Designing a nanobody against Bernardetia litoralis peroxiredoxin

The target was a peroxiredoxin from Bernardetia litoralis, or one domain of it: MLFKETEQEKGFESYAKNLKERVENKNQEPKKLAADFSIKDMSGYEIKLSDWKGRVVVLNFWANYCLPCAKEIPFLNKIWRETQTDDIIFLAVTKDSPLVVQRFAQRQKEMFSFSVLPHAKELADVYDVNLVPTQIVINKKGEIVHRETGFGGNIDKLKQVVLEELKK

The starting binder was a nanobody (VHH): QVQLVESGGGLVQVGGSLRLSCVVSGSIFSISSVGWYRQAPGKRREMVADIDSRGSTFYAGSVKGRFTISRDNAKKTSYLQMNNVKPEDTGVYYCRLIFLAAYWGQGTQVTVSS

Modelled complex:
Amino acid sequence: MLFKETEQEKGFESYAKNLKERVENKNQEPKKLAADFSIKDMSGYEIKLSDWKGRVVVLNFWANYCLPCAKEIPFLNKIWRETQTDDIIFLAVTKDSPLVVQRFAQRQKEMFSFSVLPHAKELADVYDVNLVPTQIVINKKGEIVHRETGFGGNIDKLKQVVLEELKK
Amino acid sequence: QVQLVESGGGLVQVGGSLRLSCVVSGSIFSISSVGWYRQAPGKRREMVADIDSRGSTFYAGSVKGRFTISRDNAKKTSYLQMNNVKPEDTGVYYCRLIFLAAYWGQGTQVTVSS
Repeated sequence: MLFKETEQEKGFESYAKNLKERVENKNQEPKKLAADFSIKDMSGYEIKLSDWKGRVVVLNFWANYCLPCAKEIPFLNKIWRETQTDDIIFLAVTKDSPLVVQRFAQRQKEMFSFSVLPHAKELADVYDVNLVPTQIVINKKGEIVHRETGFGGNIDKLKQVVLEELKK
Repeated sequence: QVQLVESGGGLVQVGGSLRLSCVVSGSIFSISSVGWYRQAPGKRREMVADIDSRGSTFYAGSVKGRFTISRDNAKKTSYLQMNNVKPEDTGVYYCRLIFLAAYWGQGTQVTVSS
């Protein structure tokens, strides 16, 4: 797996900036059902989104080269700790291989305190995720209710959405 | 293949102590956080404590000051030392490697009796 994602990211970064400007004048995306997926975790066990019906699912798309993704880790871990129940699942999703994830983890002062899903290009494509960091929240009905790209120094919007959906 | 085996549960009197162990097989242990959770009858599973790969710990308010989590990376083992136990500590205790999305150990029963 080559690190050519930077060239793709540069092209999509320009497109994403234009799209983000348009979205600032409009509201959230319409609700839609999250596509089901099947993927292996860091230990090779298969995981399916459909196994988590009735739970809030937080997908955090990241990459080993992404400095803003690394800066977000403490904030995401805090939300994860504050919401630990059977009703919520956090997944750190990356195109990186398990070996790359392991080396990244060894360099971090703080690593994700929740599950990591490697080799996730197909999942990123299904959810149309071209830039990192990106968080997607899937509610208990399996609907996408939130998508946020970039890191602006806090994740208060993500926390608010998660807490609202957990109450339902 | 990763395996997690909890042990050390059993009957303990109020105010007593008990030490739980979680032995893990697999290469990922050294870089993963270990979480301890419990589930009382009729209640949802709740986090009790976690410890990251560097030894930094977190405790739920209900157990802070009474429970101590630790890890031994050479033995691929996490321990939960439970002191001054209360009836509300009764439940099945689970450990997990947090990197593993839905994988849990089989659990070990802790019963606090007066």

Numbering runs sequentially along each chain, without an antibody scheme. The site mixed nonpolar target residues, including Met42, Trp80, Met111, Phe114 and Val116, with charged ones. The binder's CDR3 loop lay against the nonpolar group and formed backbone hydrogen bonds with target Ser115 and Val116. Binder Asp50 and Arg44 made salt bridges to target Arg81 and Asp87, respectively. All structures and effects on binding were computed from a model's assessment of the interface, and none was measured. Each candidate was compared with its parent, the best design up to that point.

The first candidate carried Leu100→Phe in CDR3, where the leucine rested against target Ser43. The model expected binding to fall, so leucine stayed. The complex could not be placed reliably, leaving no contacts to explain the loss.

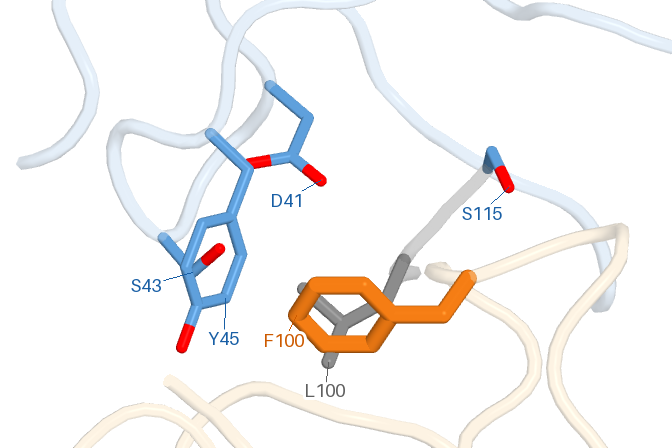
Leu100→Phe is shown with the old side chain gray, the new one orange, and target Asp41, Ser43, Tyr45 and Ser115 blue. The close-ups each come from a single predicted structure, whose polar contacts are dashed; a bond that most other predictions lack is treated as absent in the text.

The next candidate combined Phe58→Ile in CDR2 with Ile98→Ala in CDR3. The phenylalanine had lain against target Arg81, while the isoleucine touched target Trp80, Ser113 and Phe114 and bonded through its backbone to Ser115. This binder was predicted to outperform the parent and replaced it. Its Ile58 had no stable partner, Ala98 only grazed target Ser113, and the salt bridge from binder Asp50 was among several other contacts lost. These thinner contacts did not explain the gain.

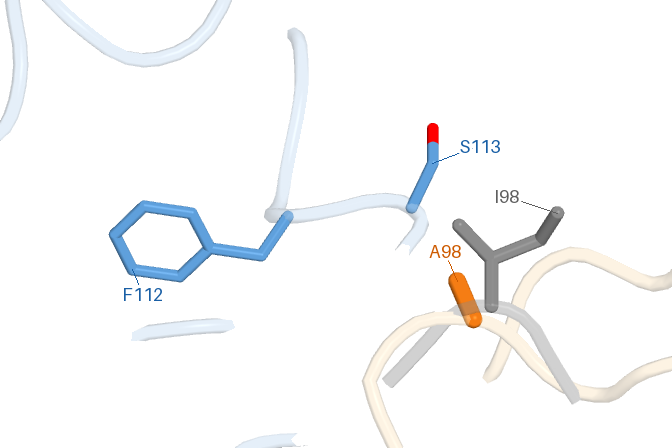
Ile98→Ala appears beside target Phe112 and Ser113, with the old binder laid onto the new pose.

Ala101→Gln changed a CDR3 residue that lightly touched target Asp41 and Ser115. As modeled, it appeared to leave binding about the same, and alanine was retained. The binder sat differently, with the glutamine hydrogen bonding to the backbone and side chain of target Ser43. New bonds of this kind may only repay the cost of taking polar groups out of water.

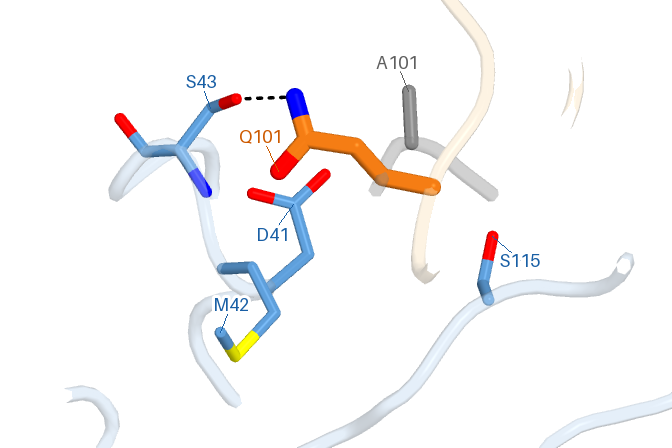
Ala101→Gln is drawn with target Asp41, Met42, Ser43 and Ser115.

Phe99→Asn and Tyr103→Met came together in CDR3. The phenylalanine had nestled among target Met42, Met111 and Val116, and the tyrosine against target Tyr45. The model expected binding to fall sharply, and the parent stood. No dependable arrangement emerged. A polar amide would plausibly suit that nonpolar patch poorly, though either replacement could have been responsible.

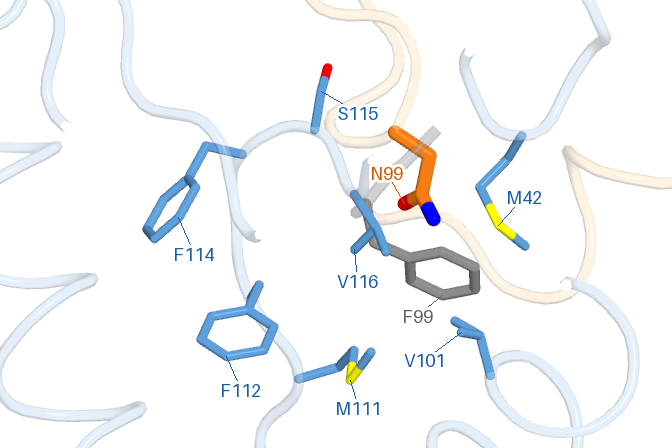
Phe99→Asn is shown among target residues including Met42, Met111 and Val116.

Another CDR3 pair was Arg96→Ile with Tyr103→Phe. The arginine had hydrogen bonded to the backbone of target Ser113, and the tyrosine touched target Tyr45. This candidate was predicted to underperform the parent by a wide margin and was dropped. Its position on the target was uncertain. Isoleucine cannot donate a side-chain hydrogen bond, which may have mattered, but the loss of the tyrosine hydroxyl was not tested separately.

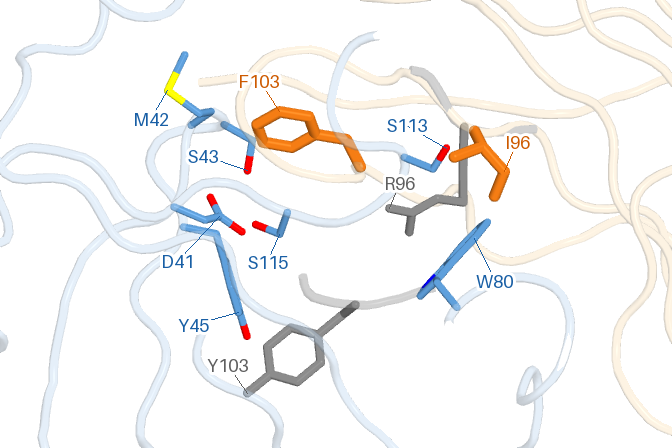
Arg96→Ile and Tyr103→Phe are laid onto the parent's pose near target Tyr45, Trp80 and Ser113.

Phe99→Ala and Tyr103→Val revisited the rings that met the target's Met42, Met111 and Val116 patch and its Tyr45, respectively. In the model, they appeared to impair binding severely, and neither was kept. The binder found no convincing placement. Shrinking both aromatic side chains probably removed too much packing surface.

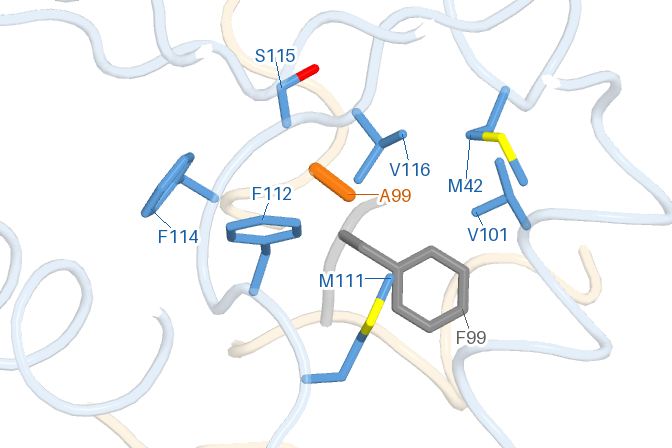
Phe99→Ala is seen with target Met42, Val101, Met111, Phe114 and Val116.

Ile58→Phe restored the original CDR2 residue where isoleucine had made no lasting contact. The model expected binding to rise, and this candidate became the parent. The ring again lay against target Arg81, and binder Arg54 regained a hydrogen bond to the backbone of target Lys109. An aromatic face can attract arginine's flat, charged group, a likely advantage over isoleucine. Only Ile98→Ala now separated the design from the start, so the earlier predicted gain could be traced to that replacement.

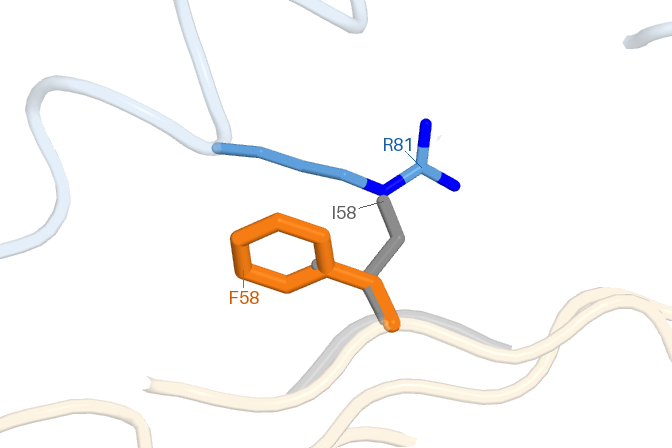
Ile58→Phe appears beside target Arg81, with the old binder laid onto the new pose.

Phe99→Ala was then paired with Ala101→Ser. The phenylalanine still touched target Met42, Met111 and Val116. Binder Ala101 now met target Ile47 and Trp52, with its backbone bonded to target Asp41 and Ser115. This binder was predicted to fall far short of the parent and was set aside. It had no trustworthy bound structure. Position 99 was again a suspect, although a hydroxyl beside nonpolar residues could also have been costly.

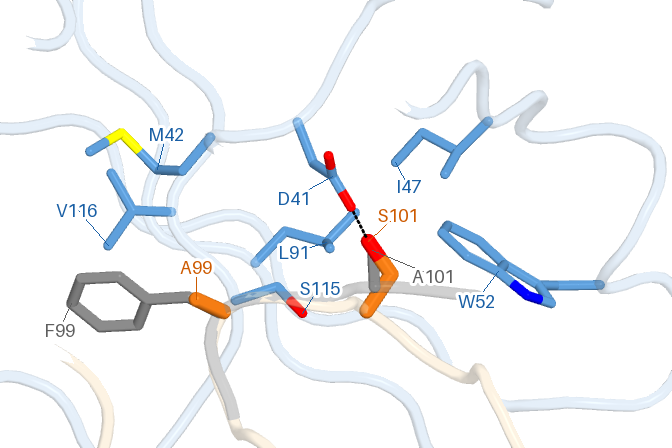
Phe99→Ala and Ala101→Ser are drawn near target Met42, Ile47, Trp52 and Val116.

Ile31→Glu in CDR1 came with Ala98→Val in CDR3. The isoleucine had leaned on target Gln102 and Ala105, while the alanine touched target Ser113 and Phe114 and made backbone bonds to Ser115. The modeled pair appeared to enhance binding, and both were carried forward. The binder shifted, leaving Glu31 without a steady partner and Val98 against target Ser113 and Phe114 without those backbone bonds. Binder Ser56 gained hydrogen bonds to target Arg81 and binder Phe58 reached target Glu82, while binder Ile28 and Arg54 lost contacts. The benefit may have come from this reseating, and neither replacement could be credited alone.

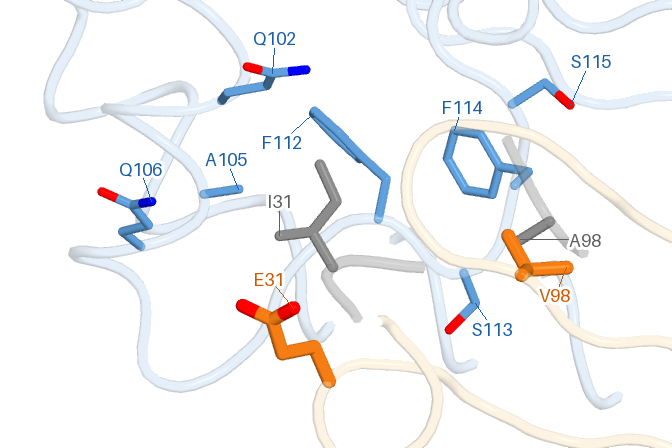
Ile31→Glu and Ala98→Val are shown with target Gln102, Ala105, Ser113 and Phe114.

Asp50→Thr altered the CDR2 residue that rested on target Trp80 and formed a salt bridge with target Arg81. The model expected a steep fall in binding, so aspartate remained. Threonine held no stable contact, and the new links from binder Ser56 and Phe58 to target Arg81 and Glu82 disappeared. The carboxylate probably held the arginine where neighboring binder residues could also engage it.

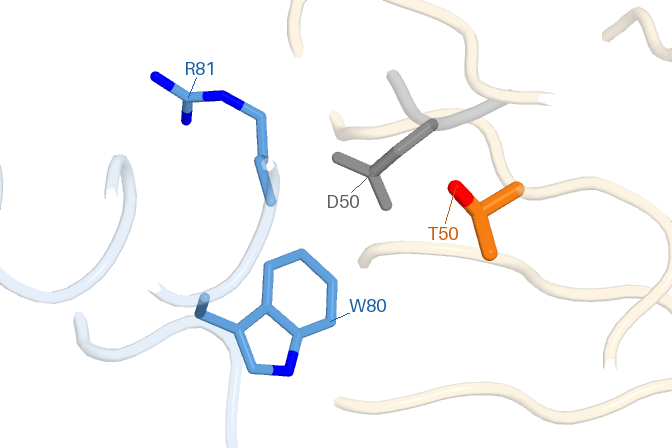
Asp50→Thr is drawn beside target Trp80 and Arg81.

Leu100→Asp changed a CDR3 residue whose surroundings differed from those at the start. Leucine now sat among target Met42, Val101, Gln102, Ala105 and Met111, with a backbone bond to target Val116, roughly where binder Phe99 had been. The candidate was predicted to underperform the parent greatly and was discarded. The model could not settle on a complex, plausibly because burying a charge in a mostly nonpolar pocket is expensive.

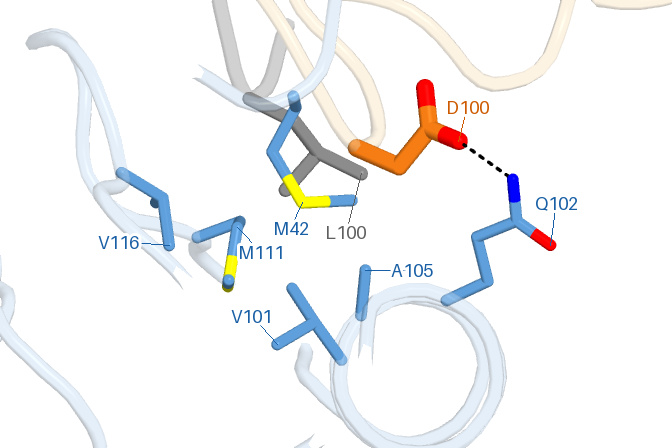
Leu100→Asp is shown among target Met42, Val101, Gln102, Ala105, Met111 and Val116.

Ser33→Asn in CDR1 was combined with Phe99→Trp in CDR3. The serine had brushed target Ser113, and the phenylalanine by now touched only target Ala105. As modeled, the pair appeared to strengthen binding, giving a new parent. The tryptophan reached both target Ala105 and Met111, whereas the asparagine only skimmed target Trp80 and Ser113. The larger ring offered a plausible explanation, but its effect was not isolated.

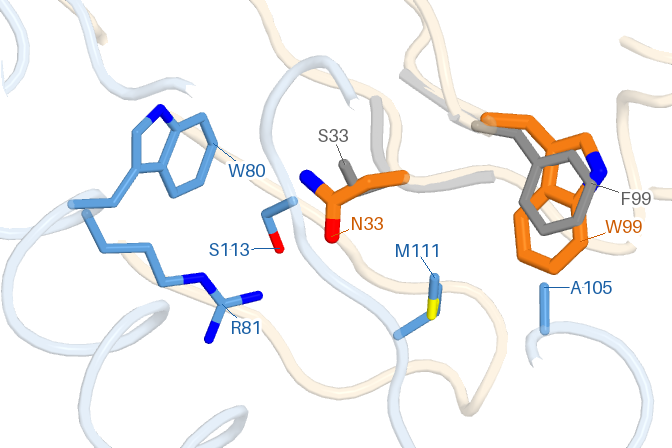
Ser33→Asn and Phe99→Trp appear with target Trp80, Ala105, Met111 and Ser113.

Val98→Thr and Ala102→Pro both lay in CDR3. The valine had contacted target Ser113 and Phe114, and the alanine just reached target Ser115. The model expected binding to drop substantially, and the parent was kept. In a shifted complex, threonine touched target Ser113 and made a backbone bond to Ser115, while proline met target Trp52 and Ile89. However, contacts with target Phe114, Trp80, Arg81 and Glu110 were lost, the latter three from CDR2. These losses may have outweighed the new contacts.

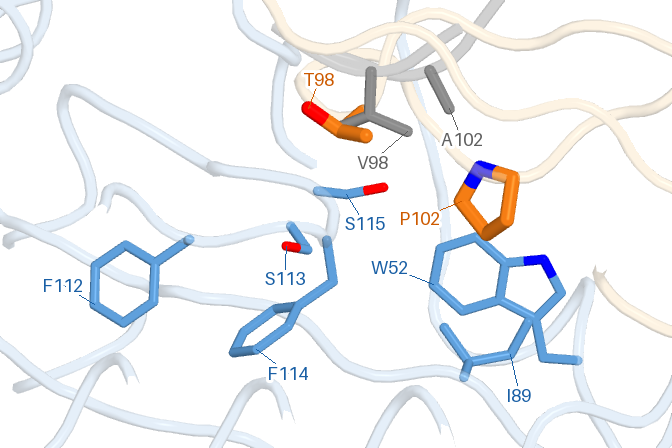
Val98→Thr and Ala102→Pro are drawn with target Trp52, Ile89, Ser113, Phe114 and Ser115.

Arg54→Glu in CDR2 accompanied Trp99→Phe in CDR3. The arginine had formed a salt bridge with target Glu110, and the tryptophan covered target Ala105 and Met111. This binder was predicted to perform far below the parent and was not adopted. Its glutamate had no consistent partner, its phenylalanine retained only target Ala105, and its Ser56 lost a backbone bond to target Arg81. Charge repulsion and reduced packing could both have contributed.

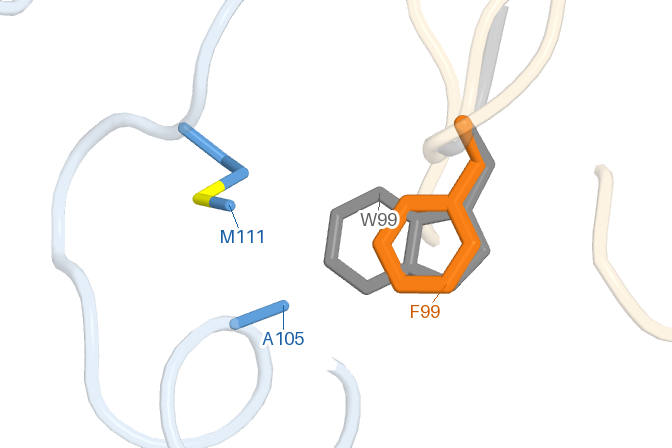
Trp99→Phe is shown beside target Ala105 and Met111.

Trp99→Val changed only the residue spanning target Ala105 and Met111. In the model, it appeared to weaken binding greatly, so tryptophan stayed. Valine made no persistent contact, and the bridge from binder Arg54 to target Glu110 vanished. Being nonpolar was apparently insufficient here without the reach of a large side chain.

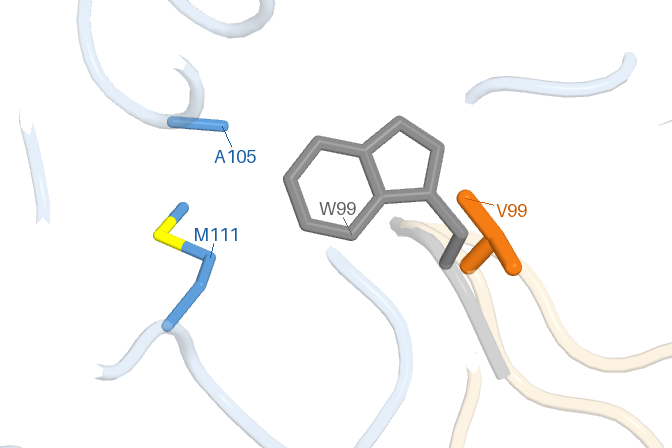
Trp99→Val is drawn beside target Ala105 and Met111.

The best design overall carried Ile31→Glu, Ser33→Asn, Ile98→Val and Phe99→Trp relative to the start. It was predicted to bind far better than the starting nanobody, with a confidently modeled interface.

Its sequence was: QVQLVESGGGLVQVGGSLRLSCVVSGSIFSESNVGWYRQAPGKRREMVADIDSRGSTFYAGSVKGRFTISRDNAKKTSYLQMNNVKPEDTGVYYCRLVWLAAYWGQGTQVTVSS

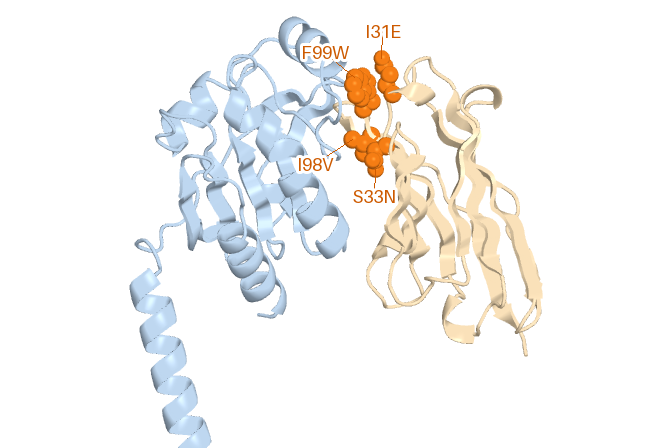
The whole final complex shows the target in pale blue, the binder in pale orange, and side chains that differ from the start as orange spheres.

For this target, the predictions favored a nonpolar CDR3 core. Binder Leu100 filled the pocket around target Met42, Val101 and Met111 and bonded to the backbone of Val116. A large aromatic residue at binder position 99 covered target Ala105 and Met111, and a compact nonpolar one at 98 met target Ser113 and Phe114. In CDR2, they favored an acid at 50 and an aromatic ring at 58 around target Arg81, and probably a positive charge at 54 facing target Glu110. Framework Arg44 and Met47 also made contacts but were never varied.

The predictions argued most directly against a charge at binder position 100, a small side chain at 99, and removing the acid at 50 or the ring at 58. Phenylalanine at 100 was disfavored in the starting arrangement. Cautions against replacing binder Arg54, Arg96 or Tyr103, or introducing Thr98 or Pro102, were less certain because they rested on paired replacements.